The target is an NT5C-type 5' nucleotidase from Bacteroidales.

Target sequence: MDEIPGLFANMKPMPGAIEAVRELQKHFDLYILSSVPWNNYSAPSDKVEWIRKNLDDVFHKRMIISHCKNLCKGDYLIDDREENGALDFEGEWIRFGNQRFHDWNSVVDYLYEQNGLL

Starting antibody Fv, numbered sequentially along each chain (H: marks heavy residues, L: light; target residues have no prefix): VH: EVQLLESGGGLVQPGGSLRLSCAASGFTFSRYSMSWVRQAPGKGLEWVSAIFAATGSTYYADSVKGRFTISRDNSKNTLYLQMNSLRAEDTAVYYCAKINKALDYWGQGTLVTVSS VL: DIQMTQSPSSLSASVGDRVTITCRASQSIEKYLNWYQQKPGKAPKLLIYAASNLQSGVPSRFSGSGSGTDFTLTISSLQPEDFATYYCQQSYLFYLLTFGQGTKVEIK

The predicted pose of the binder on its target:
């Protein structure tokens, strides 16, 4: 059985995000799961370019662009918005920016505590 | 066997300072988040502070924010609470507790009395 | 902050009685509620975590139930050693823990 938790993240350039994903990479099977503005044809390429420049070591060939995020099967989804299928994700949706998950440190601390990862 | 032993309590005047220590054994100290909880004489439990193992983030109850500082030294298996600007309402038994989804193991506590 | 309110504040019961203690949260905490027992002059002891999971070494006469805002600790057959004060505590906000005010259980 697969004991490594699958984690999907909607990555935005926010304080602590890069440090958090480098820490989480040590223990999780990590993917980008993001949507794009439908009418912005360059947005998919822009997101890939940003990942290649900043996080290729973590997300090389691990990027998913979808408007139906609930089609992805995994243990956790980190996303600040309920849209594009996030609300219907079968694993645990970690709503970034709410009272409970107010910064990336709180997300990392939560995931480590829940999975006994230290 | 998990053991937590608090020390450093005592009598102090208002406005004074104390540093509490909690010596840990029987588990891999660096892997677990830790908390301080206090109990005033004849009163209920009040959470004071926590420090998280994964990120080192620290958190405080509003009643102590800005006056107390939680820290740890993983090489000495020791948790600390620096208490400054002490007030009479800080009089309590202070417990050290290990976090594993809940406060699963507690020390026996150390008494802090703030009185003139 | 999430306020936790226990009921009753105290109770008296006989050995063998079924005892029920309730805890209400000021907002939904899902199942992130823990129960502790504290005997006079002693440190608290974890009984139940995540609303219903019995901690290792805790007698099976203790059980917990509930989710959302309303939670219950039940002692199915009260024993003399169960004289204690019981506290609920939310860990939904895992970085800002709060306790209920306590329920004192006295044995007749």
């Amino acid at each position: 059985m697969d004991e490594i938790p699958g984690l999907f993240a909607n990555m935005k350039p926010m304080p602590g995000a890069i440090e958090a994903v480098r820490e989480l990479q040590k223990h999780f099977d990590l993917y980008i799961l993001s949507s794009v503005p439908w009418n912005n044809y360059s947005a998919p390429s822009d997101k890939v370019e940003w990942i290649r420049k900043n996080l290729d070591d973590v997300f090389h060939k691990r990027m998913i662009i979808s408007h139906c995020k609930n089609l992805c099967k995994g243990d956790y989804l980190i996303d600040d918005r309920e849209e594009n299928g996030a609300l219907d994700f079968e694993g645990e949706w970690i709503r970034f920016g709410n009272q409970r998950f107010h910064d990336w440190n709180s997300v990392v601390d939560y995931l480590y505590e829940q999975n006994g990862l230290l | 066997e998990v053991q937590l032993l608090e020390s450093g309590g005592g009598l102090v005047q208002p406005g004074g300072s104390l540093r509490l220590s909690c010596a840990a054994s029987g588990f891999t100290f660096s892997r677990y988040s830790m908390s301080w909880v206090r109990q005033a004489p004849g009163k209920g439990l009040e959470w004071v502070s926590a420090i998280f193992a994964a990120t080192g983030s620290t958190y405080y109850a509003d009643s102590v924010k800005g006056r107390f500082t939680i820290s740890r030294d993983n090489s000495k298996n020791t948790l600390y609470l620096q208490m400054n600007s002490l007030r009479a309402e800080d009089t309590a038994v202070y417990y050290c507790a290990k976090i594993n989804k809940a406060l699963d193991y507690w020390g026996q506590g150390t008494l802090v009395t703030v009185s003139s | 902050d999430i306020q936790m309110t226990q009921s009753p504040s105290s109770l008296s019961a006989s050995v063998g009685d079924r005892v029920t203690i309730t805890c209400r949260a000021s907002q939904s905490i899902e199942k992130y509620l823990n129960w502790y027992q504290q005997k006079p002059g002693k440190a608290p002891k974890l009984l139940i975590y995540a609303a219903s999971n019995l901690q290792s070494g805790v007698p099976s006469r203790f059980s917990g139930s509930g989710s959302g805002t309303d939670f219950t600790l039940t002692i199915s057959s009260l024993q003399p050693e169960d004289f204690a004060t019981y506290y609920c505590q939310q860990s939904y906000l895992f970085y800002l823990l709060t306790f209920g005010q306590g329920t004192k259980v006295e044995i007749k």

All structures and binding outcomes here come from computation rather than experiment.

## Variant 1: H:R31W and H:K101S

In the starting design, our first reference, H:R31 in CDR-H1 rests against L118 and hydrogen-bonds to its backbone, while H:K101 in CDR-H3 grazes E113 and Q114. Given H:R31W and H:K101S, the model expects greatly diminished binding. No reliable pose emerges, so the cause is uncertain, although both mutations remove positive charge from beside an acidic part of the target.

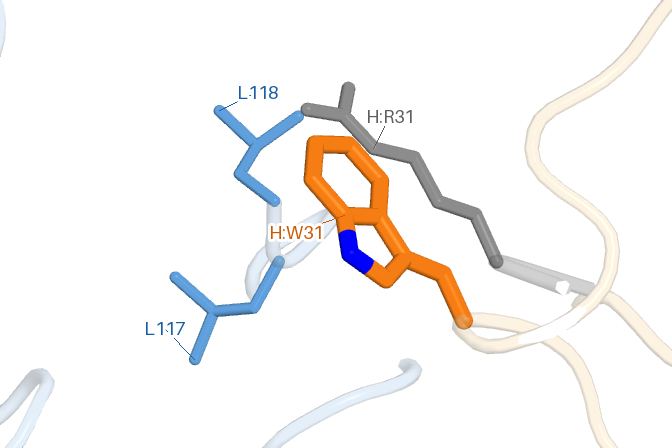
H:R31W near L117 and L118, with the old side chain gray, the new one orange and target residues blue. In every panel, a dashed line is a polar contact in that particular model; the description keeps to bonds found in a majority of the models.

## Variant 2: H:R31D and H:I99R

H:R31 again starts against L118, and H:I99 in CDR-H3 only brushes E113. The predicted consequence of H:R31D and H:I99R is strengthened binding. H:D31 keeps the L118 contact without the hydrogen bond, and H:R99 lies against E113, forming a salt bridge. H:K101 also settles against E113, and L:F94 against R100. Pairing opposite charges plausibly explains the gain, though neither mutation is tested alone. This variant becomes the reference.

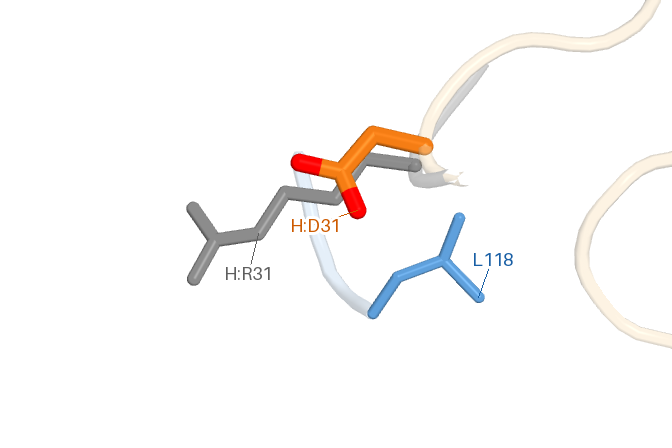
H:R31D beside L118.

## Variant 3: H:S57Y and L:L93S

H:S57 in CDR-H2 hydrogen-bonds to N105, and L:L93 in CDR-L3 leans on Q99 and R100. Once H:S57Y and L:L93S are in the sequence, predicted affinity is much lower. The model cannot place the binder with confidence. Tyrosine may crowd the helix at N105, or serine may offer too little surface to the Q99–R100 loop.

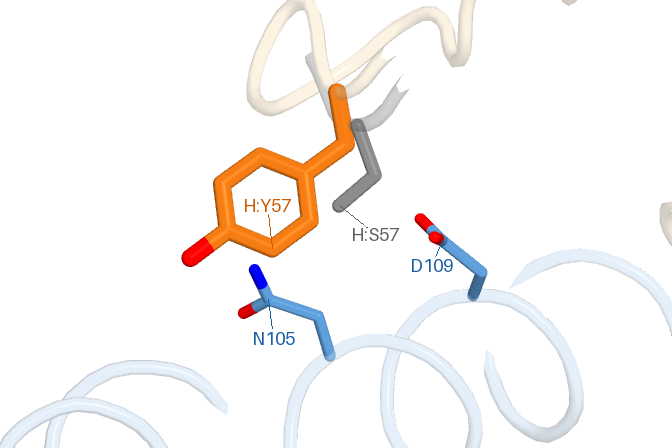
H:S57Y near N105 and D109, with the variant overlaid on the earlier design's pose.

## Variant 4: H:Y59N and H:R99K

H:Y59 in CDR-H2 skims H102, D103 and S106, while H:R99 forms the salt bridge to E113. After H:Y59N and H:R99K, the binder is expected to hold the target far more loosely than the reference does. Its pose is uncertain. Lysine preserves the charge but lacks arginine's reach and forked tip; losing the tyrosine ring could matter just as much.

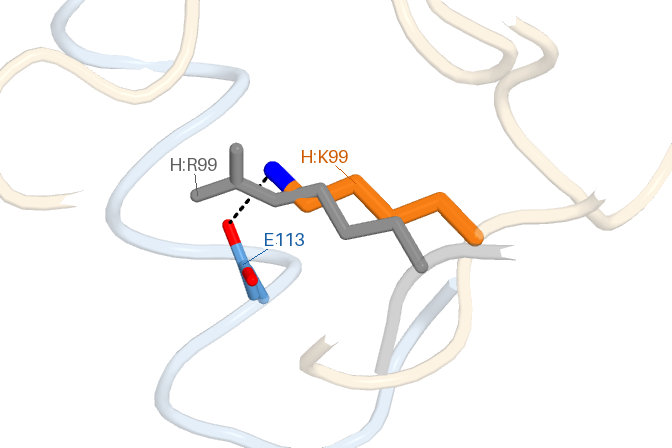
H:R99K beside E113.

## Variant 5: H:T55V and L:Y32L

H:T55 in CDR-H2 nestles among N105, V108 and D109, hydrogen-bonding to D109 through both backbone and side chain. L:Y32 in CDR-L1 lies against R100 and hydrogen-bonds to Y110. The binder bearing H:T55V and L:Y32L is modelled to engage the target much less tightly than the reference. No dependable complex forms. Valine resembles threonine in shape, but both mutations delete a bonding hydroxyl, a likely cost.

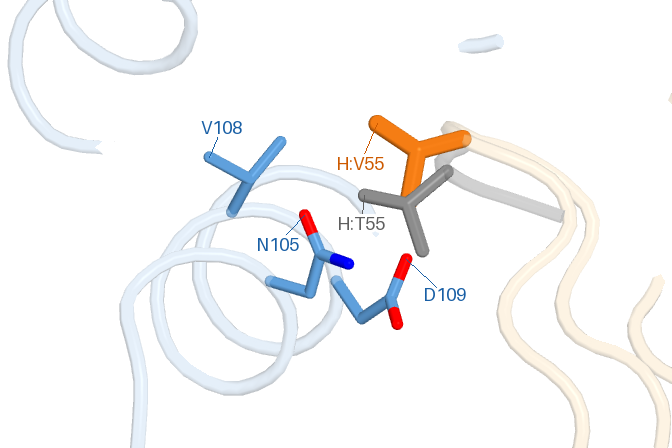
H:T55V among N105, V108 and D109.

## Variant 6: L:E30D and L:F94Y

L:E30 in CDR-L1 scarcely reaches R100, whereas L:F94 in CDR-L3 is surrounded by R100, F101, S106 and Y110. When L:E30D and L:F94Y are evaluated for binding, the prediction is unfavorable. L:D30 has no lasting contact, and H:K101 no longer lies against E113. L:Y94 keeps most of its neighbors and hydrogen-bonds to the backbones of R100 and S106. Those bonds may not repay the cost of burying a hydroxyl.

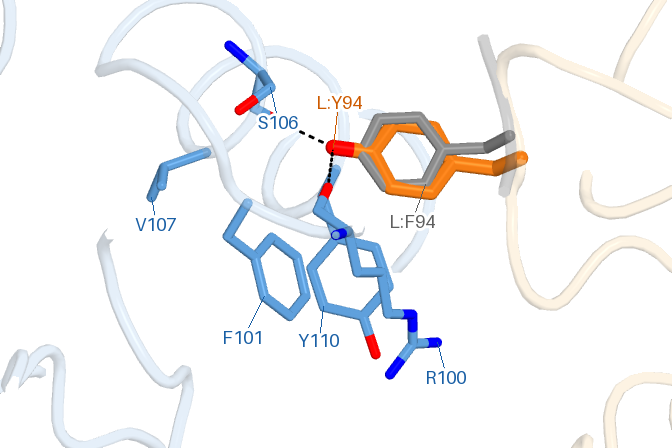
L:F94Y among R100, F101, S106, V107 and Y110.

## Variant 7: H:Y59W and L:L93F

H:Y59 lightly touches H102, D103 and S106, and L:L93 covers Q99 and R100. Given H:Y59W and L:L93F, the model expects sharply diminished binding. H:W59 meets H102 and L:F93 retains the leucine's partners, but H:S57 loses its bond to N105 and H:K101 lets go of E113. The added bulk may disturb how the heavy chain sits.

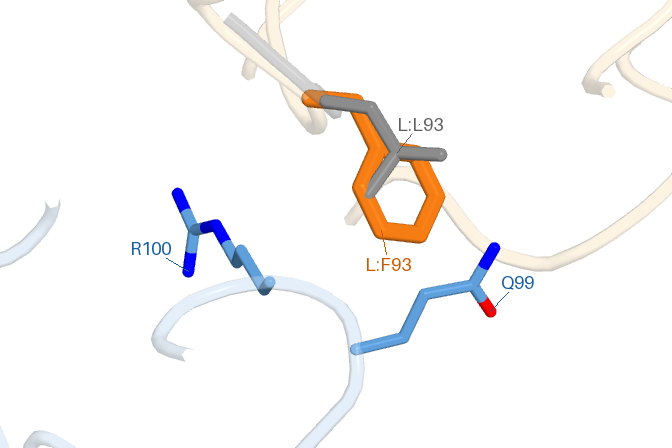
L:L93F against Q99 and R100.

## Variant 8: H:T58I and L:Y95W

H:T58 in CDR-H2 has no consistent target contact. L:Y95 in CDR-L3 lies against R100 and H102 and hydrogen-bonds to the Q99 backbone. The computed consequence of H:T58I and L:Y95W is strengthened binding. L:W95 covers Q99 and H102 and bonds to the R100 backbone, while H:Y59 now rests on H102 and hydrogen-bonds to it. Tryptophan's broad ring and NH donor seem to suit this loop, though H:I58, still out of contact, could help by positioning its neighbor. Both mutations join the reference.

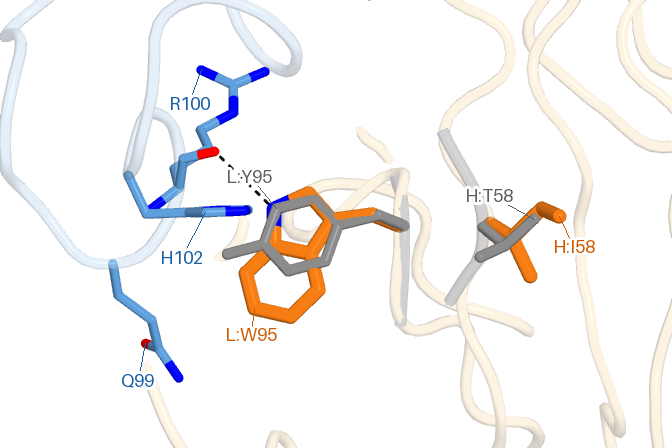
L:Y95W and H:T58I, shown with Q99, R100 and H102.

## Variant 9: H:N100D and L:F94L

H:N100 in CDR-H3 grazes E113, and L:F94 sits among R100, F101, S106 and Y110. Once H:N100D and L:F94L are present, computed affinity is far lower. L:L94 touches only D109 and Y110. L:Q27 gains a hydrogen bond to Q99, but H:Y59 leaves H102 and L:W95 loses its R100 bond. Leucine probably underfills the site, and H:D100 adds negative charge near E113.

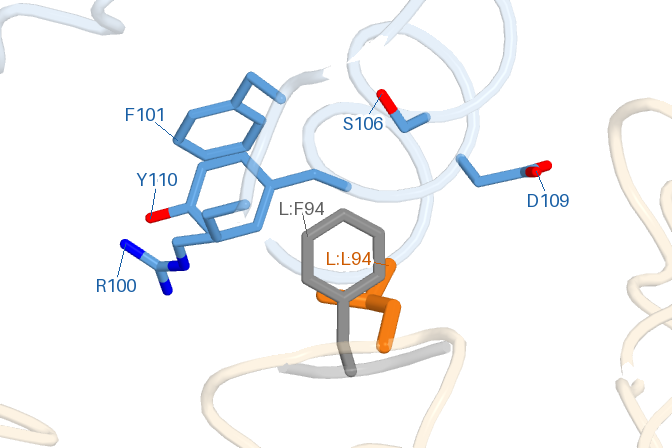
L:F94L with R100, F101, S106, D109 and Y110.

## Variant 10: H:D31E and H:S57D

H:D31 rests on L118, and H:S57 bonds to N105. After H:D31E and H:S57D, the predicted hold on the target is much looser than the reference's. The model finds no convincing pose. An aspartate near D109 could be repelled, although the longer side chain at H:31 may also contribute.

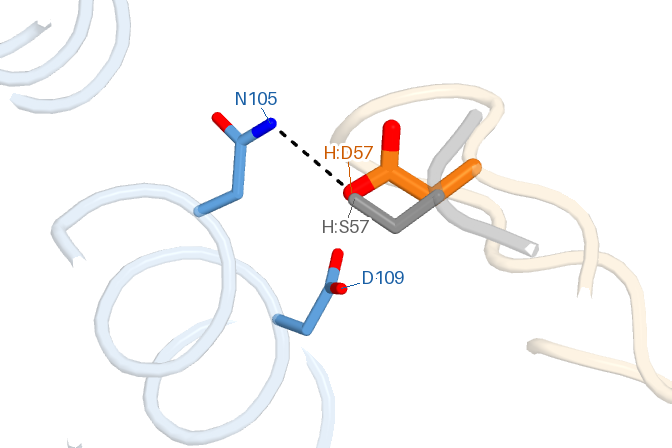
H:S57D near N105 and D109.

## Variant 11: H:S57N and L:F94W

H:S57 supplies the N105 hydrogen bond, and L:F94 fits between R100, F101, S106 and Y110. The binder bearing H:S57N and L:F94W is predicted to engage the target far less tightly than the reference. Its placement is unresolved. Both replacements are larger, so either may overfill a snug site.

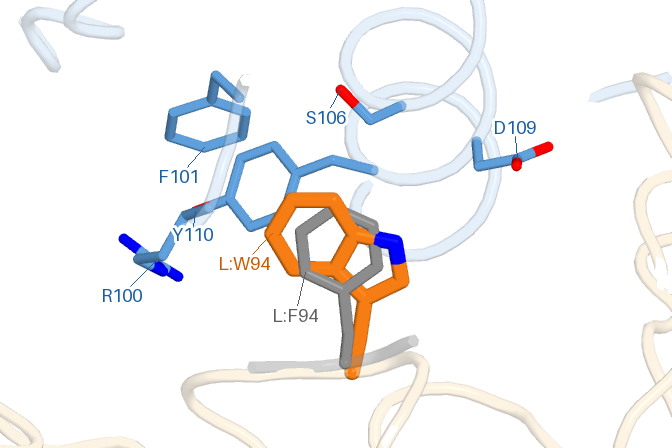
L:F94W with R100, F101, S106, D109 and Y110.

## Variant 12: L:Y32W and L:L93F

L:Y32 lies against R100 and hydrogen-bonds to it and to Y110, while L:L93 contacts Q99 and R100. For L:Y32W with L:L93F, the computed verdict on binding is roughly neutral. L:W32 trades the tyrosine's contacts for packing against Q114, L:F93 keeps Q99 and R100, and H:K101 loses its packing against E113. New aromatic contact may offset the lost bonds. Tolerance of L:F93 here hints that H:Y59W caused the drop in variant 7, although the partner mutation and reference differ. The reference stays unchanged.

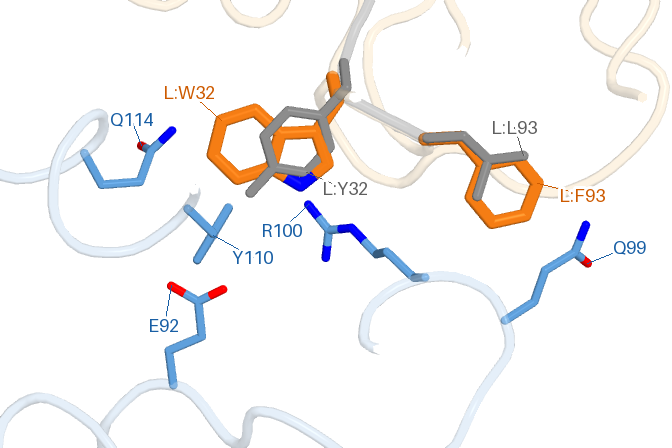
L:Y32W and L:L93F with E92, Q99, R100, Y110 and Q114.

## Variant 13: L:Y32K and L:F94L

Both L:Y32 and L:F94 contact R100 and Y110, and L:F94 also reaches F101 and S106. Given L:Y32K and L:F94L, the model expects severely diminished binding. The pose shifts: L:K32 bonds to Q114 but sits near the like-charged R100, and L:L94 moves toward D109, Y110 and E113. H:Y59 loses H102, and H:K101 its backbone bond to E113. Repulsion may compound the poor leucine fit suggested by variant 9.

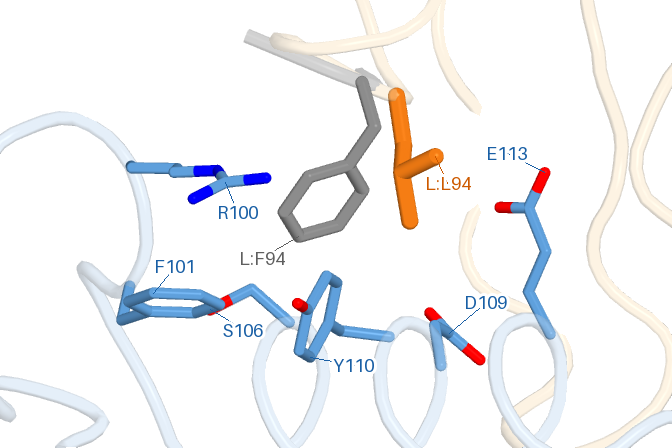
L:F94L with R100, F101, S106, D109, Y110 and E113.

## Variant 14: H:A54V and L:Y92L

H:A54 in CDR-H2 touches Y112. L:Y92 in CDR-L3 lies along R100 and bonds to it through its own backbone. The modelled consequence of H:A54V and L:Y92L is weakened binding. H:V54 keeps Y112 and adds E23, while L:L92 preserves the tyrosine's interactions, so the contacts do not explain the decline.

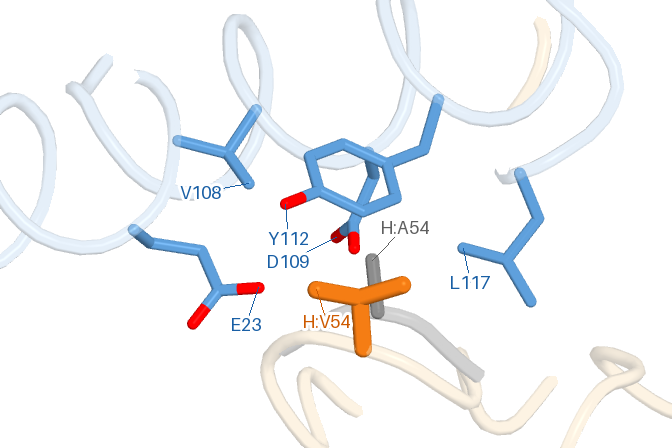
H:A54V near E23, V108, D109, Y112 and L117.

## Variant 15: L:E30W and L:W95Y

L:E30 brushes R100, and L:W95 covers Q99 and H102 while bonding to the R100 backbone. With L:E30W and L:W95Y in the sequence, affinity is expected to be much lower. L:W30 reaches E92, and L:Y95 returns to the Q99 backbone and R100. The heavy chain gains contacts with L118 and E113 but loses the hydrogen bonds made by H:S57, H:Y59 and H:K101. This fits a preference for tryptophan at L:95, though L:W30 could also be responsible.

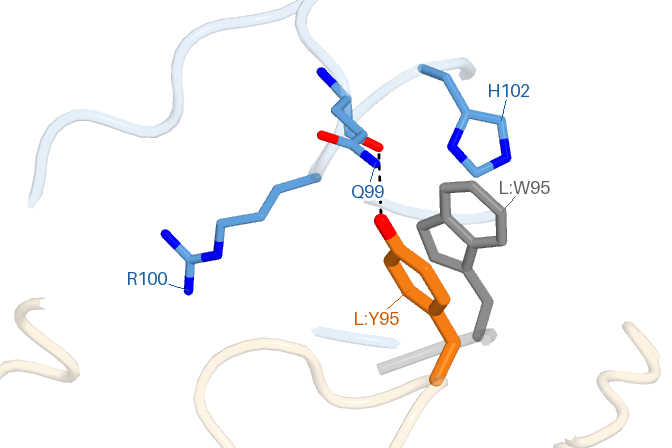
L:W95Y beside Q99, R100 and H102.

## Variant 16: L:E30Q and L:F94Y

L:E30 sits at the edge of R100, and L:F94 contacts R100, F101, S106 and Y110. After L:E30Q and L:F94Y, the binder is modelled to grip far more loosely than the reference. No trustworthy pose results. Tyrosine at L:94 again accompanies a decline, but so does a change at L:30, here removing a negative charge near R100.

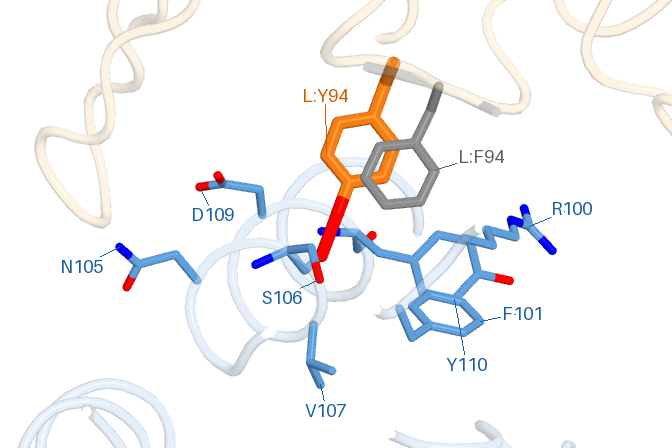
L:F94Y surrounded by R100, F101, N105, S106, V107, D109 and Y110.

## Variant 17: H:K101R and L:Y32R

H:K101 lies against E113 and Q114, with a backbone bond to E113, and L:Y32 bonds to R100 and Y110. The binder bearing H:K101R and L:Y32R is predicted to engage the target much less tightly than the reference. H:R101 keeps the E113 bond and adds one to the Q114 backbone. L:R32 retains Y110 and forms a salt bridge with E92, but approaches R100, while H:D31 and H:R99 lose their packing on L118 and E113. As with L:K32, repulsion from R100 may outweigh the new bonds.

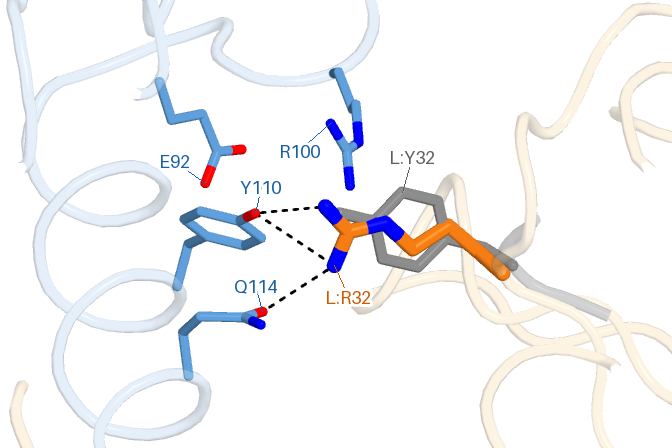
L:Y32R with E92, R100, Y110 and Q114.

## What the predictions favor

Variant 8 is the best overall, carrying H:R31D, H:T58I, H:I99R and L:Y95W. Its interface is confidently modelled, and its predicted binding far exceeds the starting design's.

Final sequence: VH: EVQLLESGGGLVQPGGSLRLSCAASGFTFSDYSMSWVRQAPGKGLEWVSAIFAATGSIYYADSVKGRFTISRDNSKNTLYLQMNSLRAEDTAVYYCAKRNKALDYWGQGTLVTVSS VL: DIQMTQSPSSLSASVGDRVTITCRASQSIEKYLNWYQQKPGKAPKLLIYAASNLQSGVPSRFSGSGSGTDFTLTISSLQPEDFATYYCQQSYLFWLLTFGQGTKVEIK

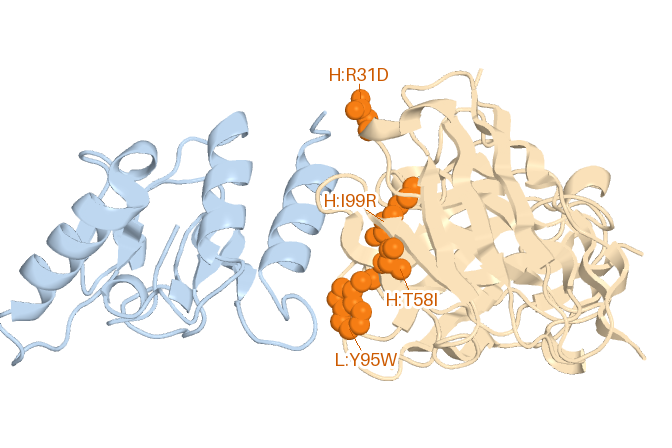
The final complex, with the target pale blue, the binder pale orange and side chains changed from the start as orange spheres.

Because mutations come in pairs, each positional preference is an inference. Along the target's helix from N105 to Q114, the predictions favor small hydroxyl-bearing residues, H:S57 at N105 and H:T55 at D109, with compact H:A54 against Y112 and the ring of H:F52 against D109. E113 is best met by positive side chains, H:R99 and H:K101.

Around the Q99–H102 loop, they favor aromatics: L:Y92 along R100, L:W95 and H:Y59 at H102, and phenylalanine specifically at L:94, between F101 and Y110. L:32 accepts tyrosine or tryptophan, and L:93 leucine or phenylalanine, at least when the two are changed together.

They disfavor positive charge at L:32 near R100, added negative charge near D109 or E113, larger residues at H:57, and substitutions that cost the hydrogen bonds to N105, D109 or H102.